# Fitting a nanobody to the helices of a bacterial repressor

The starting design is a 114-residue nanobody with no well-defined position on its target, a putative repressor from bacteria. All structures and binding effects here are predictions from modelled interfaces, not measurements.

Target sequence: MAKKTRHKGDEAGRPAKTLHVDAEHKAAVGRRLRRIEGQVRGIEQMIEEDRYCVDILTQIAAVHSGLRAVAKETLRHHLRHCVRDAMANDPGSLERTIEELLEVYHRVR

Starting nanobody: QVQLVETGGGLVQPGGSLRLSCTASGFISNIDYMTWYRQAPGKQRELVAVIFIVVDITNYTDSVRGRFTISRDNTKNMVYLQMNSLKPEDTAVYYCNVNSNDSWGQGTQVTVSS

Residues are numbered sequentially along each chain, not by an antibody scheme. Each mutant is made from, and compared with, the best design so far, called the working design.

## 1. V55I+S100N

Binder V55 lies in CDR2 and S100 in CDR3, two of the three binding loops, and neither has a dependable target partner. The binder is modified through V55I+S100N, and its predicted affinity falls. It still finds no settled pose, so contacts cannot explain the drop. Both substitutions are discarded.

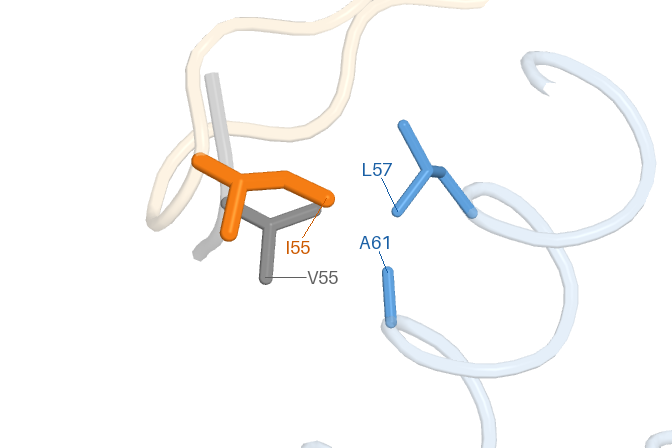
V55I near target L57 and A61, with the old binder laid onto the new pose (old side chain gray, new one orange, target residues blue). Each close-up shows one of several predicted models, with close polar atoms joined by dashes; the discussion ignores those that don't recur across predictions.

## 2. V50T+V54R

Two CDR2 valines, neither with an established contact, become a polar threonine and a charged arginine. Adding V50T+V54R should make binding weaker. Placement remains too uncertain to suggest a reason, and the starting sequence stays the working design.

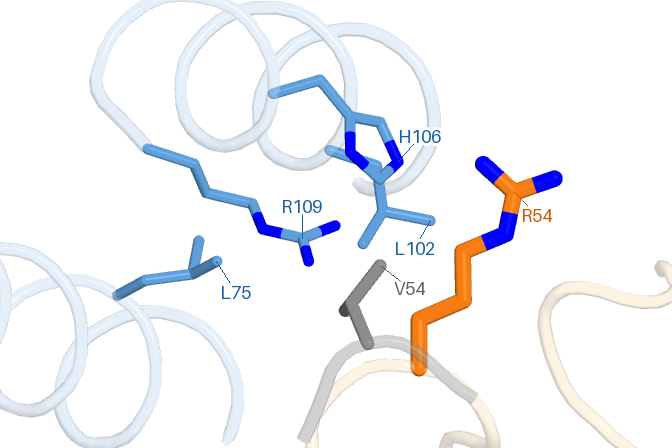
V54R with target L75, L102, H106 and R109.

## 3. N97R

Binder N97, in CDR3, is a short, neutral residue with no assignable partner. Bearing N97R, the binder is predicted to bind more strongly.

A defined pose emerges, with R97 forming a salt bridge to target E95. Arginine's reach and positive charge probably help orient the nanobody against this acidic spot. N97R is carried forward.

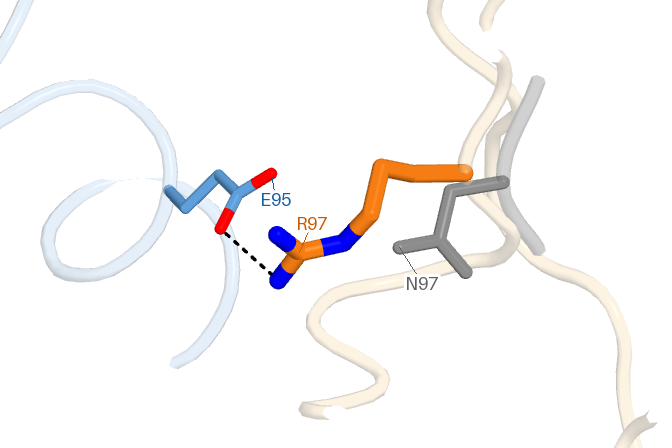
N97R with target E95.

## 4. Y33P

In CDR1, Y33 rests against target I98, E99 and L102 and hydrogen-bonds to E99. With Y33P, the binder's computed affinity falls.

The pose becomes uncertain again. Proline lacks tyrosine's broad ring and hydroxyl, and this working design may depend on the contacts they supply. Y33 stays.

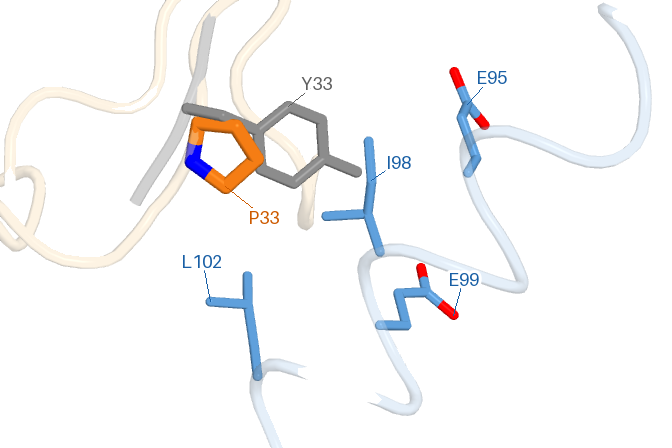
Y33P with target E95, I98, E99 and L102.

## 5. F52I+I57F

These substitutions move an aromatic ring along CDR2. Binder F52 touches target L79, V83 and I98, while binder I57 touches target L79 and R80. Adding the pair should make binding tighter.

The new I52 lies against target L79 and I98, and F57 against target R80 and V83. Binder Y33 loses contact with target L102, as does binder V54 with target Y105. The exchanged shapes may fit this largely hydrophobic surface better, though their effects cannot be separated. Both are kept.

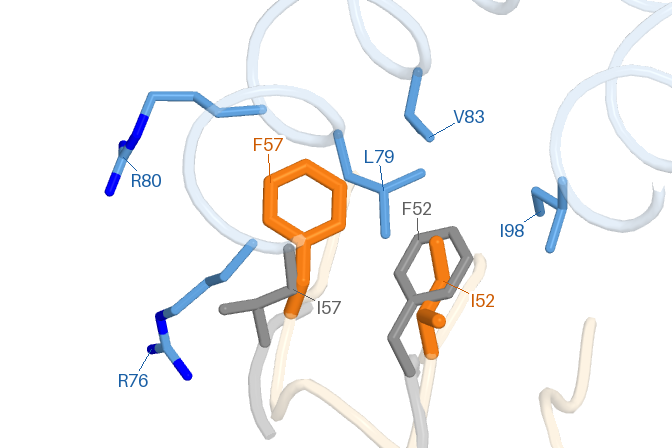
F52I+I57F with target R76, L79, R80, V83 and I98.

## 6. V50E

Binder V50, in CDR2, sits against target M87 and L94. Bearing V50E, the binder is expected to bind far less strongly.

It no longer docks in a definite way. The likely cause is the cost of stripping water from a carboxylate among nonpolar side chains that offer no compensating charge. V50 is retained.

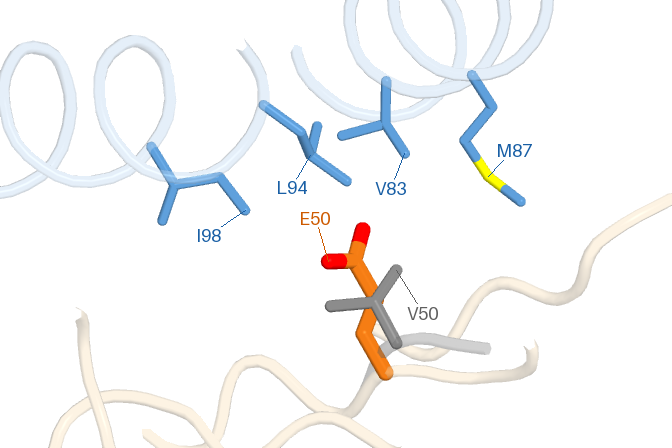
V50E with target V83, M87, L94 and I98.

## 7. F57Y

Binder F57 contacts target R80 and V83. Through F57Y its ring gains a hydroxyl, and predicted affinity holds about steady.

Y57 has the same partners, suggesting that the ring does the work and the hydroxyl adds little. The working design keeps F57.

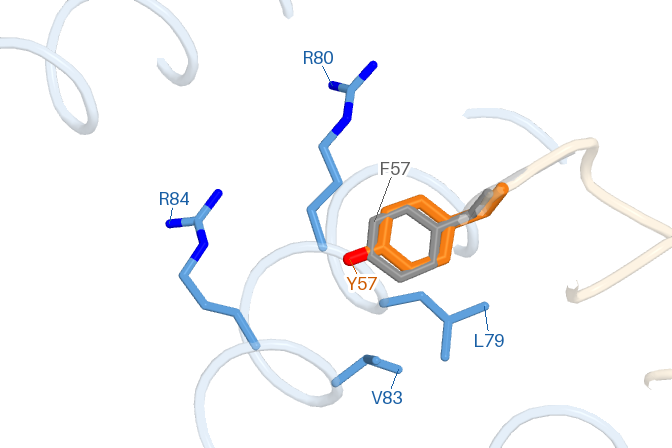
F57Y with target L79, R80, V83 and R84.

## 8. N59Y+N99S

In CDR2, N59 touches target M87, while N99 in CDR3 only grazes target E95 and E99. Adding N59Y+N99S should tighten binding.

Y59 stretches across target V83, R84 and M87, whereas S99 remains at the margin. Elsewhere, binder T35 gains a hydrogen bond to target E95, binder Y37 settles against that glutamate, and binder V54 regains target Y105. Tyrosine's wider coverage is a plausible explanation, but N99S may contribute. Both go forward.

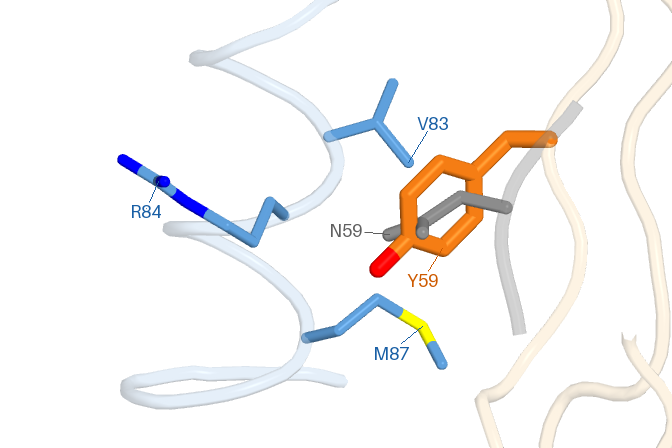
N59Y with target V83, R84 and M87.

## 9. R97Q

Binder R97 lies against target E95 and forms a salt bridge with it. Bearing R97Q, the binder is modelled to bind less strongly.

Neutral Q97 hardly reaches target E95, and binder T35 loses its hydrogen bond there. Arginine has now outperformed both asparagine and glutamine, which points to a benefit from charge and length. R97 stays.

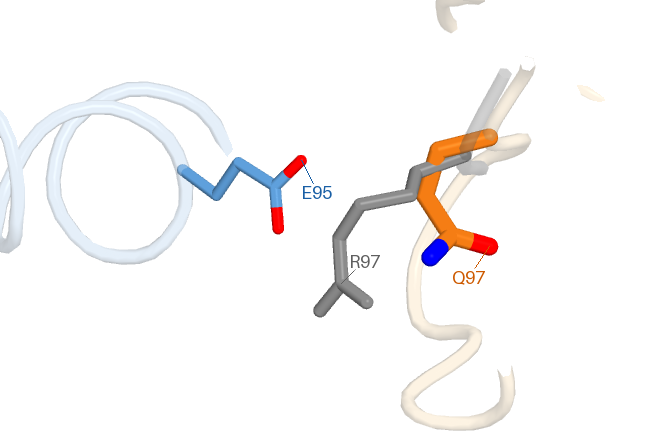
R97Q with target E95.

## 10. Y33P+I53T

Binder Y33 now covers target E95, I98, E99 and L102, with a hydrogen bond to E99. In CDR2, I53 has no consistent target contact. The binder is modified through Y33P+I53T, and its predicted affinity rises.

P33 sits against target E95 and I98, while T53 still has no regular partner. Binder T35, Y37 and V50 gain packing against target E95, P91 and V83, respectively. Binder D32 loses its packing and hydrogen bond with target H106, and binder L47 leaves target L94.

Y33P alone was unfavorable in mutant 4. The substitutions adopted since then may let the interface settle around a smaller residue, or I53T may be responsible. Both substitutions join the working design.

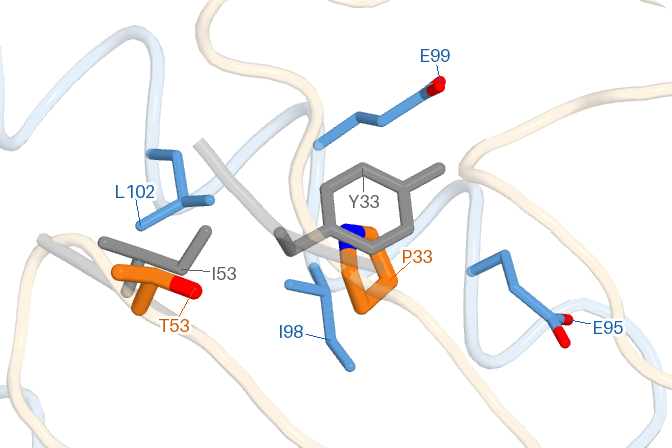
Y33P+I53T with target E95, I98, E99 and L102.

## 11. Y59R

Binder Y59 lies along a target helix, touching R80, V83, R84 and M87. Adding Y59R should make binding much weaker.

The mutant has no reliable pose. A positive charge would probably be repelled by target R80 and R84, and the ring's packing is also removed. Y59 is retained.

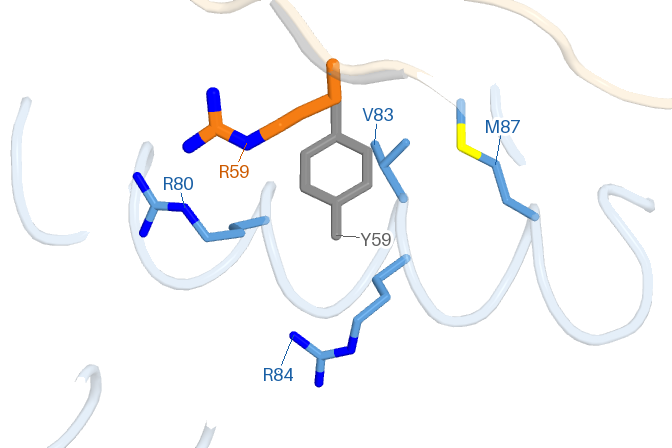
Y59R with target R80, V83, R84 and M87, the mutant laid onto the earlier design's pose.

## 12. Y59V+S100R

Binder Y59 spans that same patch, while S100 in CDR3 hydrogen-bonds to target E99 through both backbone and side chain. Bearing Y59V+S100R, the binder is predicted to bind far less strongly.

V59 reaches only target V83, and R100 keeps only the backbone bond. Packing shifts toward target L75, E99 and Y105 and away from P91 and E95. Reduced helix coverage and the missing serine hydroxyl could both matter. Neither substitution is kept.

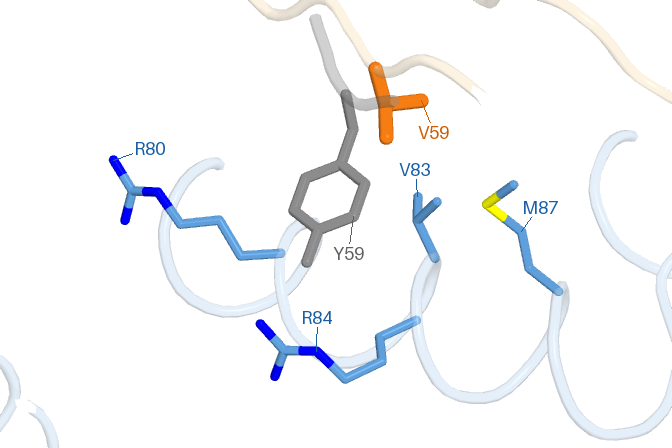
Y59V with target R80, V83, R84 and M87.

## 13. I52Y+F57L

Binder I52 nestles among target L79, I98 and L102, and binder F57 meets target L79, R80 and V83. With I52Y+F57L, computed affinity falls sharply.

The nanobody's placement becomes unclear. This pair restores the arrangement preceding mutant 5, aromatic at 52 and aliphatic at 57, so the surface seems to prefer the reverse. The working design is unchanged.

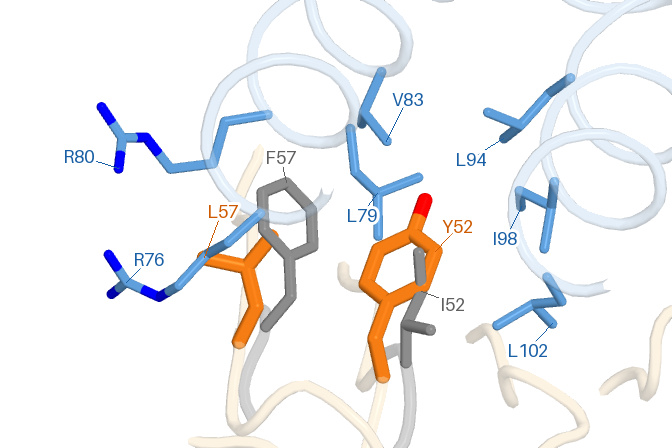
I52Y+F57L with target R76, L79, R80, V83, L94, I98 and L102.

## 14. D32N+D56E

In CDR1, D32 only brushes target E99 and L102. In CDR2, D56 lies against target K72, forms a salt bridge with it, and makes a backbone hydrogen bond to target R76. Adding D32N+D56E should weaken binding greatly.

E56 preserves both polar links but loses the packing, and N32 just grazes target E99. Binder T35, Y37 and V54 lose packing against target E95, P91 and L102, respectively, although binder L47 regains target L94. The longer glutamate may displace the binder, but the contacts do not clearly explain so large a drop. Both aspartates stay.

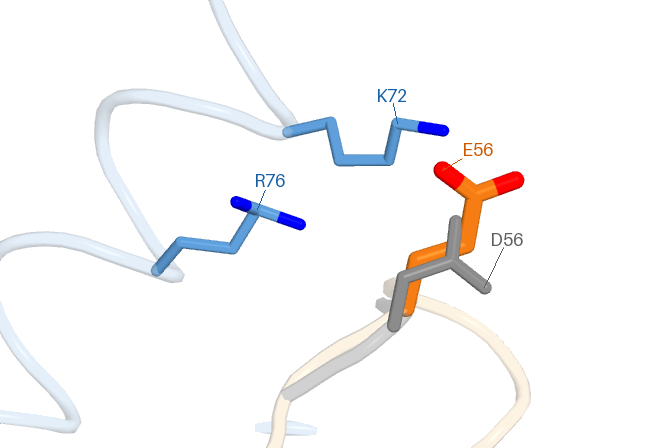
D56E with target K72 and R76.

## 15. V54T+Y59Q

Binder V54 touches target L102, while binder Y59 covers target R80, V83, R84 and M87. Bearing V54T+Y59Q, the binder is expected to bind about as strongly as before.

T54 contacts target L102 and Y105, Q59 keeps target V83 and M87, and binder L47 picks up target A86. Glutamine may be long enough to preserve the important packing, or gains elsewhere may offset a loss. The pair is not adopted.

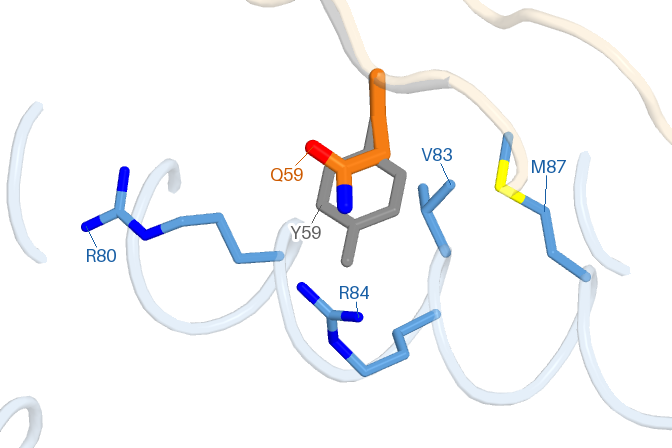
Y59Q with target R80, V83, R84 and M87.

## 16. Y59P+S100N

The positions changed are again binder Y59, on the target helix from R80 to M87, and binder S100, hydrogen-bonded to target E99. The binder is modified through Y59P+S100N, and its predicted affinity falls steeply.

P59 touches only target V83, and N100 loses the hydrogen bonds. Binder V50 and F57 both leave target V83, and binder D56 loses its bond to target R76, though binder V55 gains target L75. Proline may distort the CDR2 backbone, but S100N could share the blame. Neither is kept.

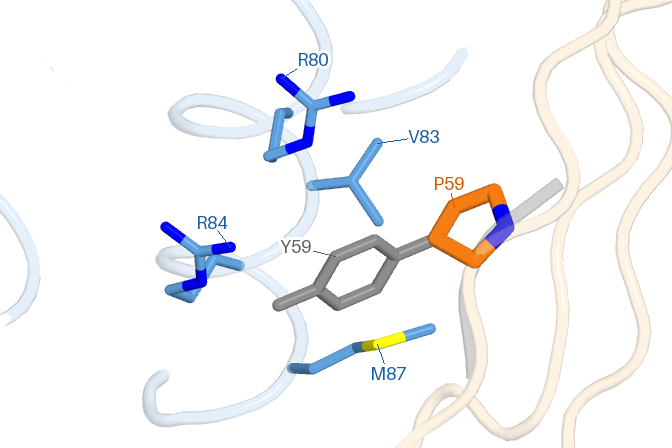
Y59P with target R80, V83, R84 and M87.

## 17. T35R+D56Y

In CDR1, T35 sits against target E95 and hydrogen-bonds to it. Binder D56 holds target K72 by a salt bridge and R76 by a backbone hydrogen bond. Adding T35R+D56Y should make binding far weaker.

No convincing pose remains. Arginine may be too bulky for threonine's place despite its complementary charge, and tyrosine cannot replace the salt bridge. Both substitutions are discarded.

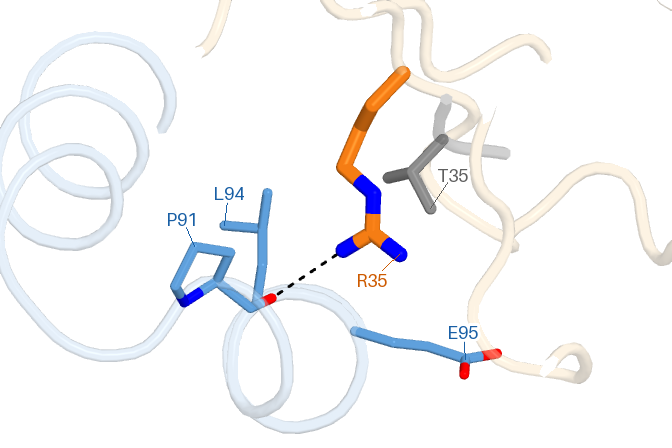
T35R with target P91, L94 and E95.

## The final design

The best design is mutant 10, carrying Y33P+F52I+I53T+I57F+N59Y+N97R+N99S. It is predicted to bind far better than the start, with moderate confidence in the modelled interface.

Final nanobody: QVQLVETGGGLVQPGGSLRLSCTASGFISNIDPMTWYRQAPGKQRELVAVIITVVDFTYYTDSVRGRFTISRDNTKNMVYLQMNSLKPEDTAVYYCRVSSNDSWGQGTQVTVSS

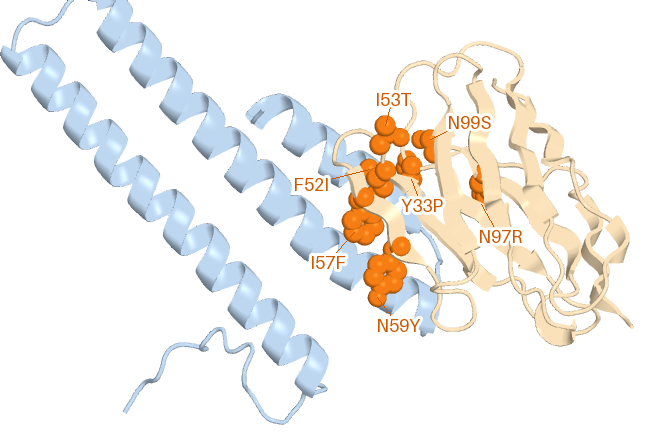
The whole final complex, with the target pale blue, the binder pale orange and the side chains that differ from the start as orange spheres.

## What this target wants from a binder

The predictions favor a hydrophobic center built on CDR2. Aliphatic V50 and I52 cover target L79, V83, I98 and L102, beside a ring at binder position 57, either phenylalanine or tyrosine. Binder position 59 favors a neutral side chain able to span target V83 and M87: tyrosine, or glutamine when paired with V54T. Framework L47 and T61 also meet target M87, while binder V54 and V55 extend the patch to target L102 and Y105.

Around that center, the predictions favor matched polar groups. Binder D56 pairs with target K72, binder T35 and Y37 hydrogen-bond to target E95, and binder S99 and S100 do so to target E99. Arginine is preferred at binder position 97, although its earlier salt bridge is not among the final contacts. Binder P33 covers target E95 and I98, but is favored only in the later background, alongside I53T.

The clearest things to avoid are a negative charge at binder position 50 and a positive one at 59. Paired substitutions also argue, less directly, against valine or proline at 59, moving the ring from 57 back to 52, and enlarging the compact polar residues T35, D56 and S100.